# A minibinder against a Bacillus DUF2533 protein

The target is a DUF2533 domain-containing protein from Bacillus sp. V5-8f.

Target sequence: MSVHKDLIKHANKQHRTYKQFEALDEQRERYIDEAVSLCQQDKPFTTDKINEVTDKINLLATLRVVPSRKHVTPEMIKEYVNKFSSK

Starting binder: SEAEDIVDKIMHNFYTLVVGLKGKGPGFYSDELDEEIEGLTREEIIEKFSKRIKKVIKESTEKLKELGLSDKDIKELLELINEMFIEALLSN

Predicted structure:
Amino acid sequence: MSVHKDLIKHANKQHRTYKQFEALDEQRERYIDEAVSLCQQDKPFTTDKINEVTDKINLLATLRVVPSRKHVTPEMIKEYVNKFSSK
Amino acid sequence: SEAEDIVDKIMHNFYTLVVGLKGKGPGFYSDELDEEIEGLTREEIIEKFSKRIKKVIKESTEKLKELGLSDKDIKELLELINEMFIEALLSN
Repeated sequence: MSVHKDLIKHANKQHRTYKQFEALDEQRERYIDEAVSLCQQDKPFTTDKINEVTDKINLLATLRVVPSRKHVTPEMIKEYVNKFSSK
Repeated sequence: SEAEDIVDKIMHNFYTLVVGLKGKGPGFYSDELDEEIEGLTREEIIEKFSKRIKKVIKESTEKLKELGLSDKDIKELLELINEMFIEALLSN
């Protein structure tokens, strides 16, 4: 019984960590959208804002419940844009 | 604790499926996740991770029983985790 209650508390804690990750990942996605849009227009862009969020996500991922994210390079943005342009 | 590690493993697998269905797709996740789902359709991703989740739940249930949890307690725990998963799937 007490082990069961401790596990319920633990699961609730881990879900709260996931909700923090979710908010950050949504912001990261919006910054990716911005970089993709600029790249599609042949305008200068950076991935700095994306990676500021990536670093925050990866601090949460040290708790082993939420997934990590890799840093995004300008080359990755270009590859994504070319993948949809070349089709 | 060992039981908490089991809970974390279950939840991680559920959240990995949620995350694998969100965003721009392969190329922006982690190296491991990108490689794992590259070339898969959305339906194939769901099937692959759902099958893995079923296996993890089966194995985790056996381990939790060995650690002394009743069938009732395990069911309640898994129902809670499933509710969290559904919430995560429906969230923006």

All structures and changes in binding described here are computed predictions, and none has been confirmed by measurement.

## Binder contacts around target Ala11 and His15

The first variant combines the mutations M11Y and K24Y. Met11, in the binder's helix 1, rests against target Ala11, Gln14 and His15, while loop residue Lys24 forms salt bridges with target Glu29 and Asp33. Predicted recognition of the target is poorer than in the starting design, which remains the incumbent. Tyr11 hydrogen-bonds to the target's Ala11 backbone but leaves His15. Tyr24 reaches target Val36 and hydrogen-bonds to Asp33, but cannot form salt bridges. Either loss could be responsible.

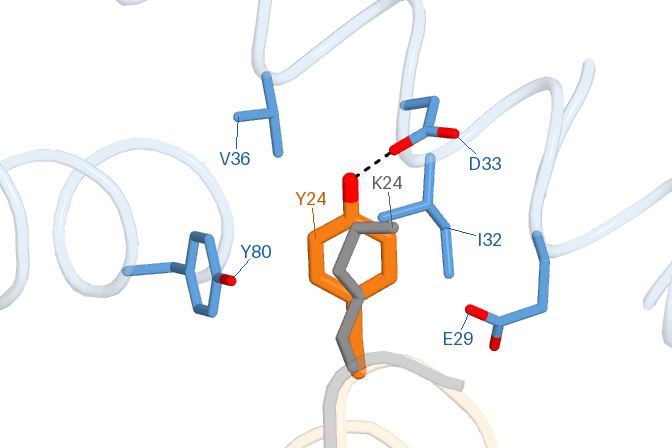
K24Y beside target Glu29, Ile32, Asp33, Val36 and Tyr80, with the old side chain gray, the new one orange and target residues blue. Here and below, any dashes link polar atoms that lie close in one sampled model; the text follows the consensus of the predictions, so the two can differ.

E76M and M84V both lie in helix 4, where Glu76 hydrogen-bonds to target His4 and Met84 spans target Ala11, Asn12 and His15. The variant is predicted to be about as effective a binder as the incumbent and is not kept. Met76 makes no steady contact and Val84 reaches only His15, suggesting that the lost contacts are dispensable or that neighbouring leucines compensate.

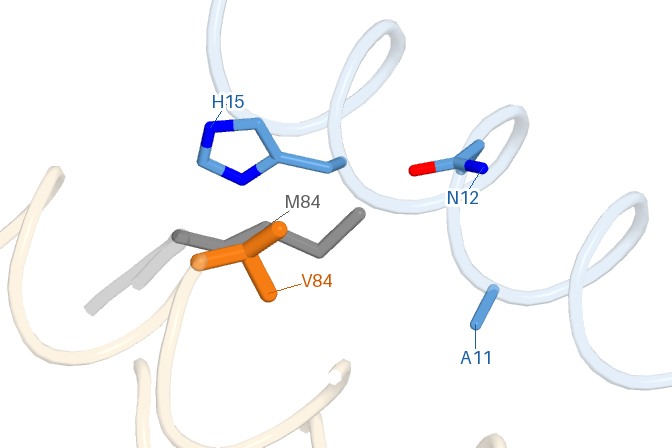
M84V with target Ala11, Asn12 and His15.

M11I and Y15W alter successive turns of helix 1. Tyr15, next to Met11, hydrogen-bonds to target His15 and lies against it, Tyr18 and Val65. Modelled binding is impaired, so the incumbent stands. Trp15 adds target Gln14 and Val66, but neither new side chain touches His15, whose ring may need a close partner.

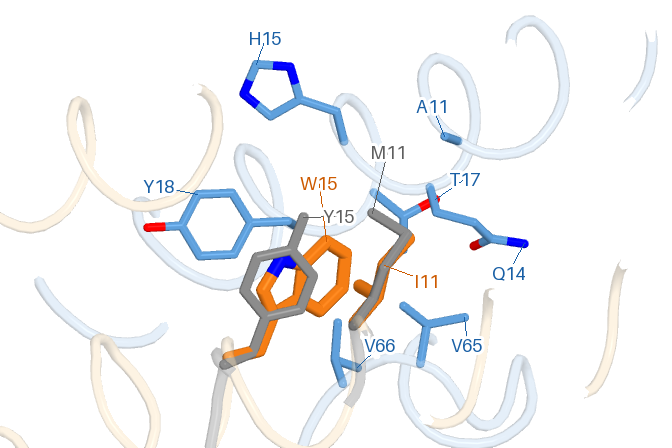
Y15W and M11I with target Ala11, Gln14, His15, Thr17, Tyr18, Val65 and Val66.

## The loop facing target Glu29 and Asp33

In the loop after helix 1, G25K replaces a glycine with no steady contact. Y29F removes the hydroxyl from a tyrosine that leans on target Arg69 and pairs its backbone with target Lys70. Computed binding goes up, and the variant becomes the incumbent. Phe29 keeps both interactions. Lys25 forms salt bridges with target Glu29 and Asp33 and lays its aliphatic stem against Ile32 and Tyr80, much as binder Lys24 did at the start. Position 25 may present the charge better, although the two mutations are not separated.

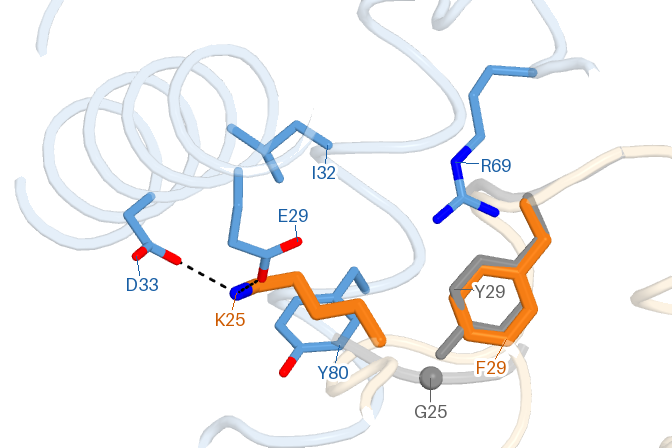
Y29F and G25K with target Glu29, Ile32, Asp33, Arg69 and Tyr80.

## Helix 4 and the target's N-terminal helix

A3M lengthens a helix 1 alanine touching target Leu7, and M84Q puts an amide where methionine meets target Ala11, Asn12 and His15. Predicted recognition is about equal to the incumbent's, and neither mutation is retained. Met3 adds target Val3, while Gln84 hydrogen-bonds to Asn12 and the Ala11 backbone. These bonds may only repay the cost of taking the amide out of water.

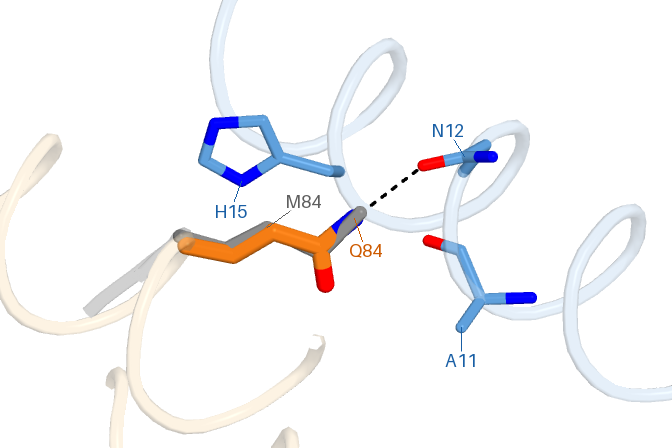
M84Q with target Ala11, Asn12 and His15.

D73L replaces a helix 4 aspartate that touches target His4 and shares a backbone hydrogen bond with it, while M84F puts a ring at the Met84 site. The variant is expected to bind about as well as the incumbent, which stays. Leu73 touches His4 without the bond, and Phe84 covers the same target residues as methionine. Both sites seem accommodating.

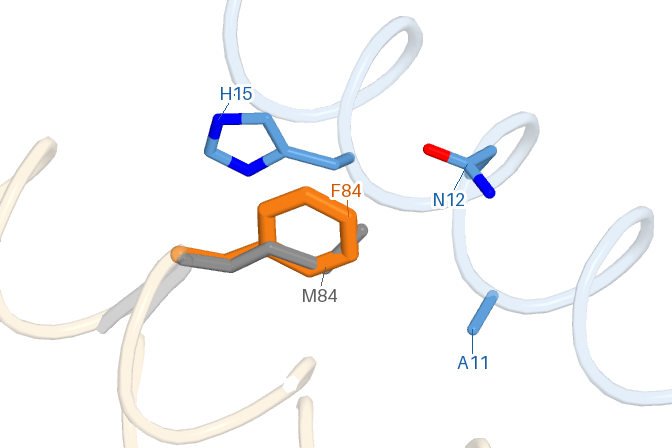
M84F with target Ala11, Asn12 and His15.

## Helix 1 and the target loop around Val65

D8N and H12L change two polar residues in helix 1. Asp8 hydrogen-bonds to target His10 and Gln14 and touches Val65, while His12 bonds to the Val65 backbone. Predicted binding is improved, and both mutations are carried forward. Asn8 keeps the His10 bond without a charge, and Leu12 spreads across target Arg64, Val65 and Val66. A less polar surface plausibly suits these valines, though the credit cannot be divided. The binder's loop also shifts in this model, with Phe29 taking over a hydrophobic target pocket from Phe28.

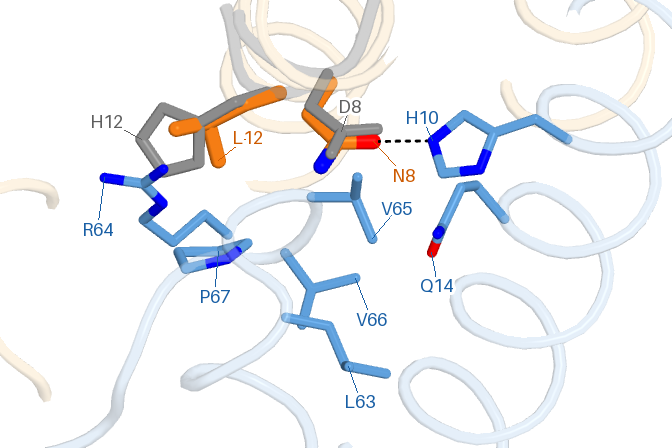
D8N and H12L with target His10, Gln14, Leu63, Arg64, Val65, Val66 and Pro67.

A3M and M84Q return on this new background, again replacing the alanine at target Leu7 and the methionine at target Ala11, Asn12 and His15. Computed binding is flat, leaving the incumbent in place. The Met3 contact with target Val3 and the Gln84 hydrogen bonds reappear, a reminder that extra contacts need not add predicted affinity.

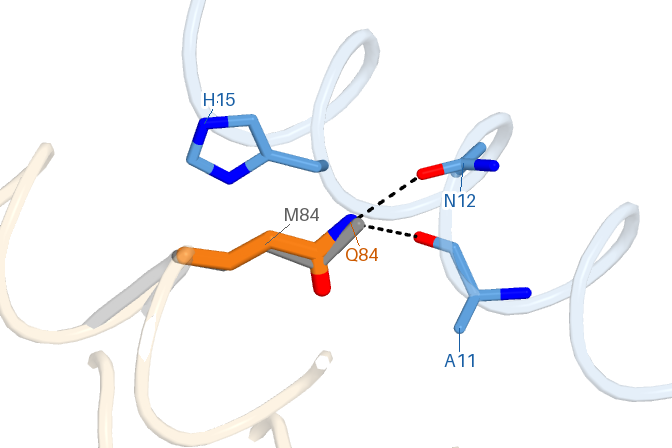
M84Q beside target Ala11, Asn12 and His15.

N8F replaces the asparagine bonded to target His10, and M84T shortens the methionine that reaches target Ala11, Asn12 and His15. Predicted recognition is far poorer, and the variant is dropped. Phe8 meets target Gln14, Arg64 and Val65 but loses the hydrogen bond, Thr84 touches only His15, and binder Tyr15 no longer nestles against that histidine. Since the similarly sized valine was tolerated at 84, the bulky Phe8 is the likelier cause.

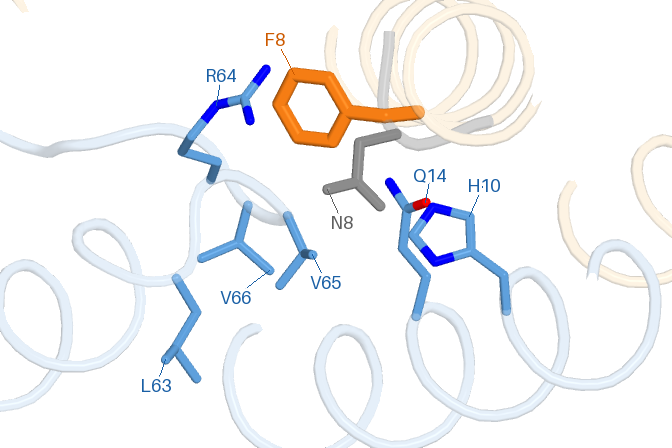
N8F with target His10, Gln14, Leu63, Arg64, Val65 and Val66.

## The aromatic loop and the flanking helices

A3M, at the contact with target Leu7, is next paired with F29Y. In the incumbent, Phe29 fills the pocket of target Ile32, Val72, Met76, Ile77 and Tyr80. The variant is modelled as an equally effective binder and is not adopted. Met3 again reaches target Val3, and Tyr29 returns to target Arg69 and Lys70. The loop appears to have alternative arrangements of similar merit.

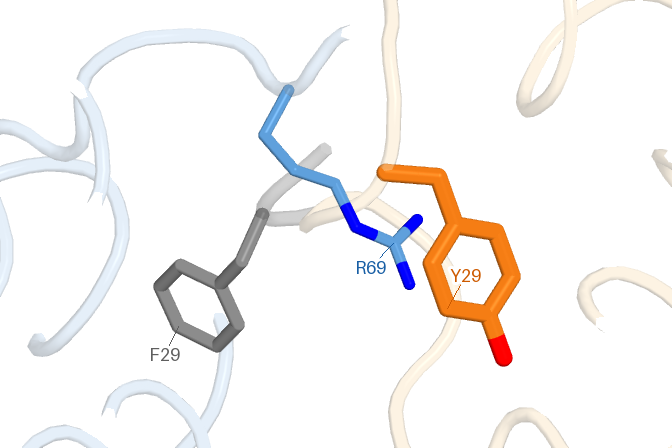
F29Y with target Arg69, the old binder laid onto the new pose.

K54N changes a helix 3 lysine with no steady target contact, alongside M84Q at the methionine facing target Ala11, Asn12 and His15. Predicted binding is preserved, with no change of incumbent. Asn54 also stays clear of the target and Gln84 makes its usual bonds, so glutamine looks interchangeable with methionine here.

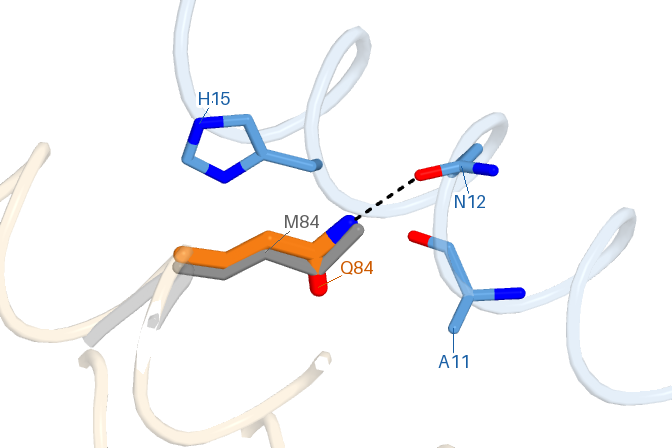
M84Q next to target Ala11, Asn12 and His15.

F29Y and M84Q together replace the ring in the target's Ile32 pocket and the methionine over target Asn12. Computed binding is again level, and the pair is set aside. Tyr29 moves to target Arg69 and Gln84 bonds to Asn12 and the Ala11 backbone, with no sign that the two reinforce each other.

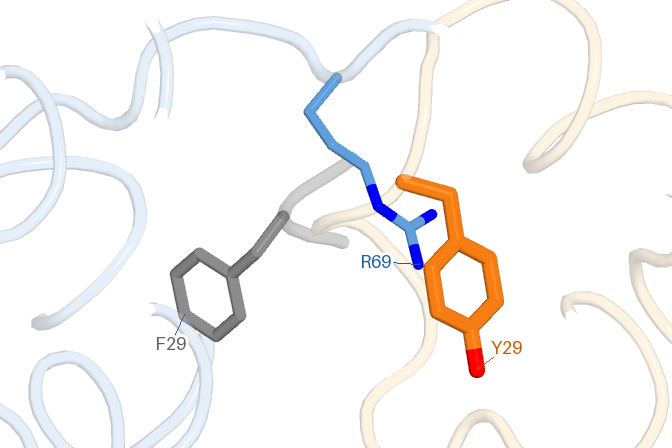
F29Y beside target Arg69, with the old binder superposed on the new pose.

L12I alters the leucine against target Arg64, Val65 and Val66, and L80Y enlarges a helix 4 leucine touching target Ile8. Predicted recognition is poorer than the incumbent's, so neither is kept. Both new residues retain the same partners, and the contacts do not explain the decline. Isoleucine's lower helix propensity or crowding by tyrosine might contribute.

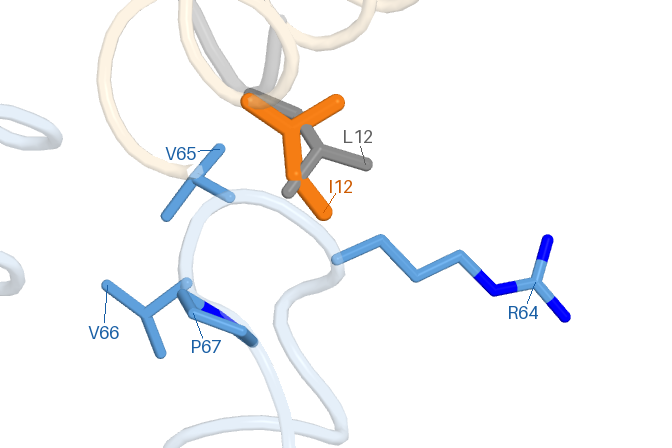
L12I with target Arg64, Val65, Val66 and Pro67.

F29N removes the ring from the target's Ile32 pocket, while E76V removes a hydrogen bond to target His4. The variant is expected to match the incumbent and goes no further. Asn29 hydrogen-bonds to target Arg69, and Val76 only grazes target Ile8. Binder Phe28 moves back against target Ile32, which may explain why position 29 can spare its ring.

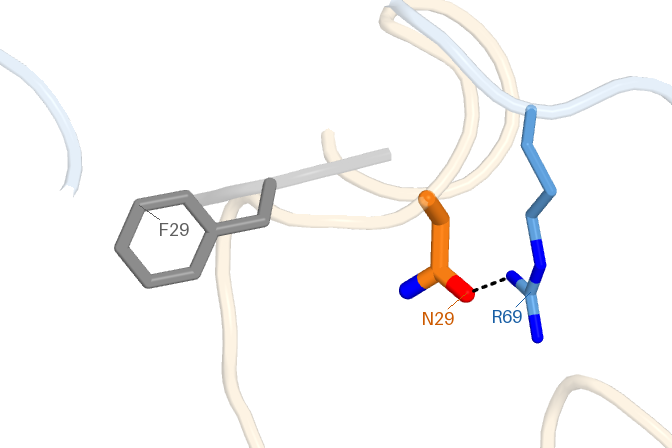
F29N with target Arg69, the old binder overlaid on the new pose.

D5M changes a helix 1 aspartate that just brushes target Arg64, and L80M changes the leucine on target Ile8. Modelled binding is preserved, and the incumbent holds. Met5 remains marginal, and Met80 keeps the Ile8 contact, as might be expected of a flexible hydrophobic chain close to leucine in size.

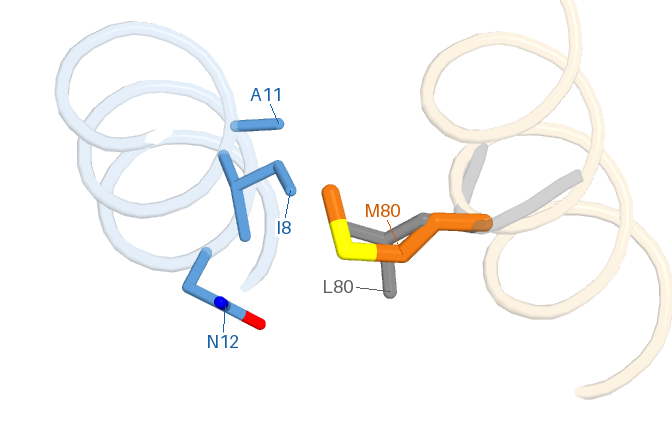
L80M with target Ile8, Ala11 and Asn12.

## The length of helix 1 and its neighbours

M11I and M84I replace the two methionines that both touch target Ala11 and His15. Predicted binding falls sharply, and the variant is discarded. Ile11 trades His15 for target Val65, Ile84 loses target Asn12, and binder Tyr15 loses its close fit against His15. Because position 84 has tolerated the branched valine, suspicion falls mainly on Ile11.

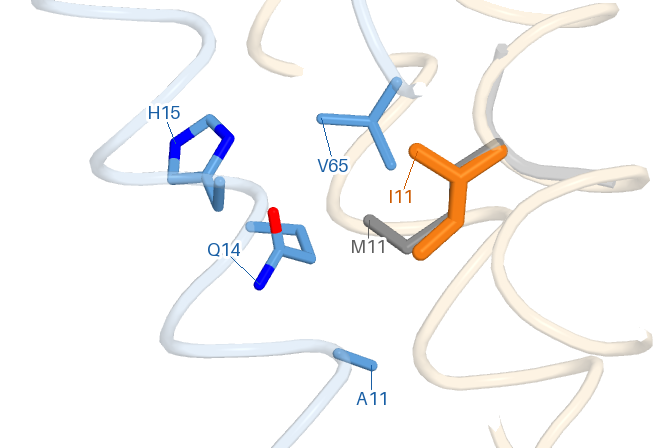
M11I with target Ala11, Gln14, His15 and Val65.

E4P replaces a helix 1 glutamate lying against target His10, and M11Y again replaces the methionine at target Ala11, Gln14 and His15. Predicted recognition is far poorer, and the incumbent remains. Pro4 adds target Leu7, and Tyr11 keeps methionine's partners while bonding to the Ala11 backbone. Yet binder Tyr15 again loses its packing with His15. The larger ring may displace it, or proline may disturb the helix.

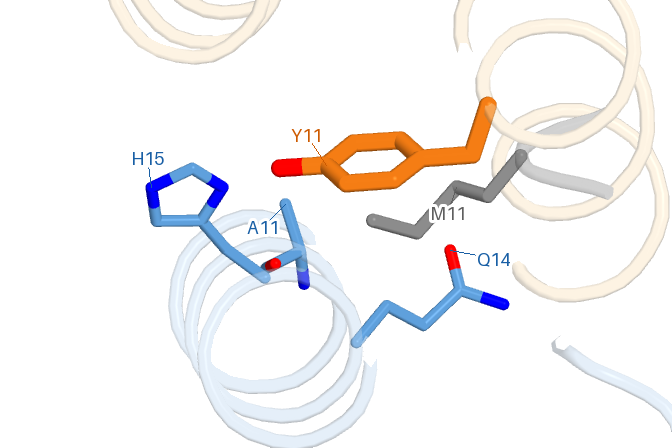
M11Y with target Ala11, Gln14 and His15.

K24H changes a loop lysine that now only skims target Glu29, and L77M changes a helix 4 leucine on target Leu7. The variant is computed to be an equally effective binder and is not taken up. His24 hydrogen-bonds to target Asp25 and touches Glu29, and Met77 adds target Ile8. With Lys25 serving the acidic patch, the charge at 24 seems expendable.

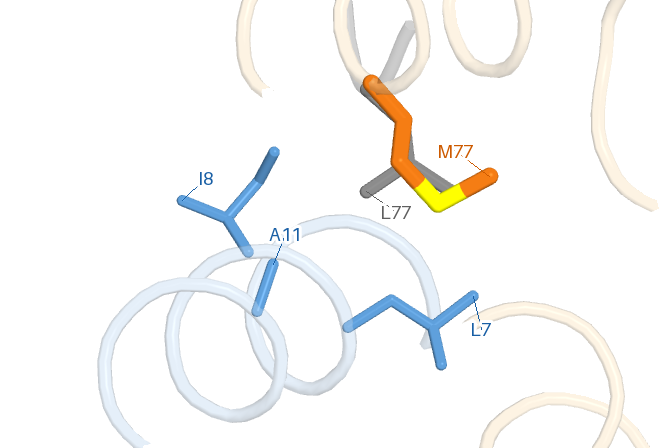
L77M with target Leu7, Ile8 and Ala11.

G20L replaces a helix 1 glycine with no steady contact, and M84Q replaces the methionine at target Ala11, Asn12 and His15. Predicted binding is improved, making this variant the incumbent. Gln84 forms its familiar hydrogen bonds, and binder Phe28 again occupies the target's Ile32 pocket. Leu20 has no steady target contact. Since M84Q brought no gain in earlier pairings, leucine may help by stiffening the helix ahead of the loop, but it is never tested alone.

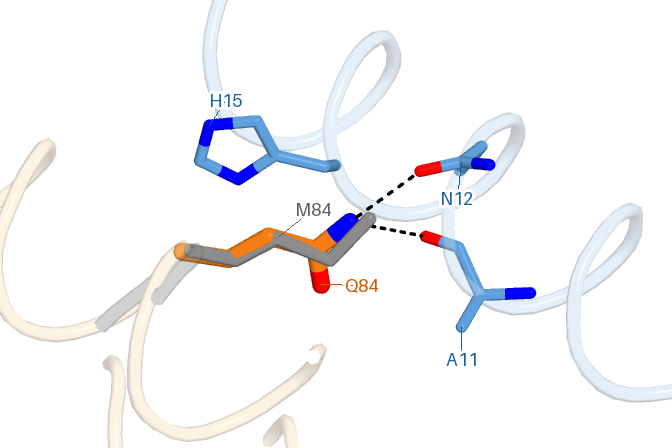
M84Q against target Ala11, Asn12 and His15.

## The interface as a whole

This last variant is the best overall, carrying D8N, H12L, G20L, G25K, Y29F and M84Q. It is predicted to bind far better than the starting design, and its interface is modelled with confidence.

Final binder: SEAEDIVNKIMLNFYTLVVLLKGKKPGFFSDELDEEIEGLTREEIIEKFSKRIKKVIKESTEKLKELGLSDKDIKELLELINEQFIEALLSN

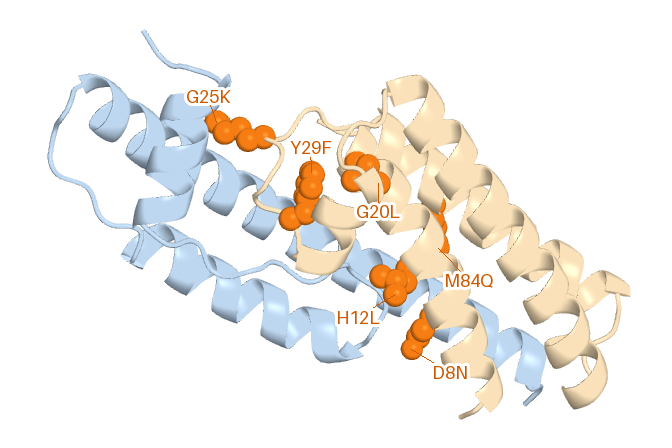
The final complex, with the target pale blue, the binder pale orange and side chains that differ from the start shown as orange spheres.

In helix 1, the predictions favor Met11 and Tyr15 meeting at target His15. Every variant with tyrosine or isoleucine at 11 fares worse, though always with a second mutation, and all three large declines disrupt the packing of Tyr15 on that histidine. They also favor a small, neutral hydrogen-bonding residue at 8 for target His10, leucine at 12 for the target's Val65 loop, and possibly a helix former at 20.

In the binder's loop, they favor lysine at 25 for target Glu29 and Asp33, with a phenylalanine, finally Phe28, in the pocket by target Ile32 and Tyr80. Position 29 accepts aromatic or polar residues. Helix 4 is more permissive: leucine or methionine serves at 77 and 80 against target Leu7 and Ile8, and glutamine at 84 complements target Asn12 without being essential.

Besides replacing Met11, the changes to avoid are those found only in variants predicted to bind more weakly: Pro4, Phe8, Ile12, Trp15, Tyr24, Tyr80, and threonine or isoleucine at 84. None is tested singly, so some may be bystanders.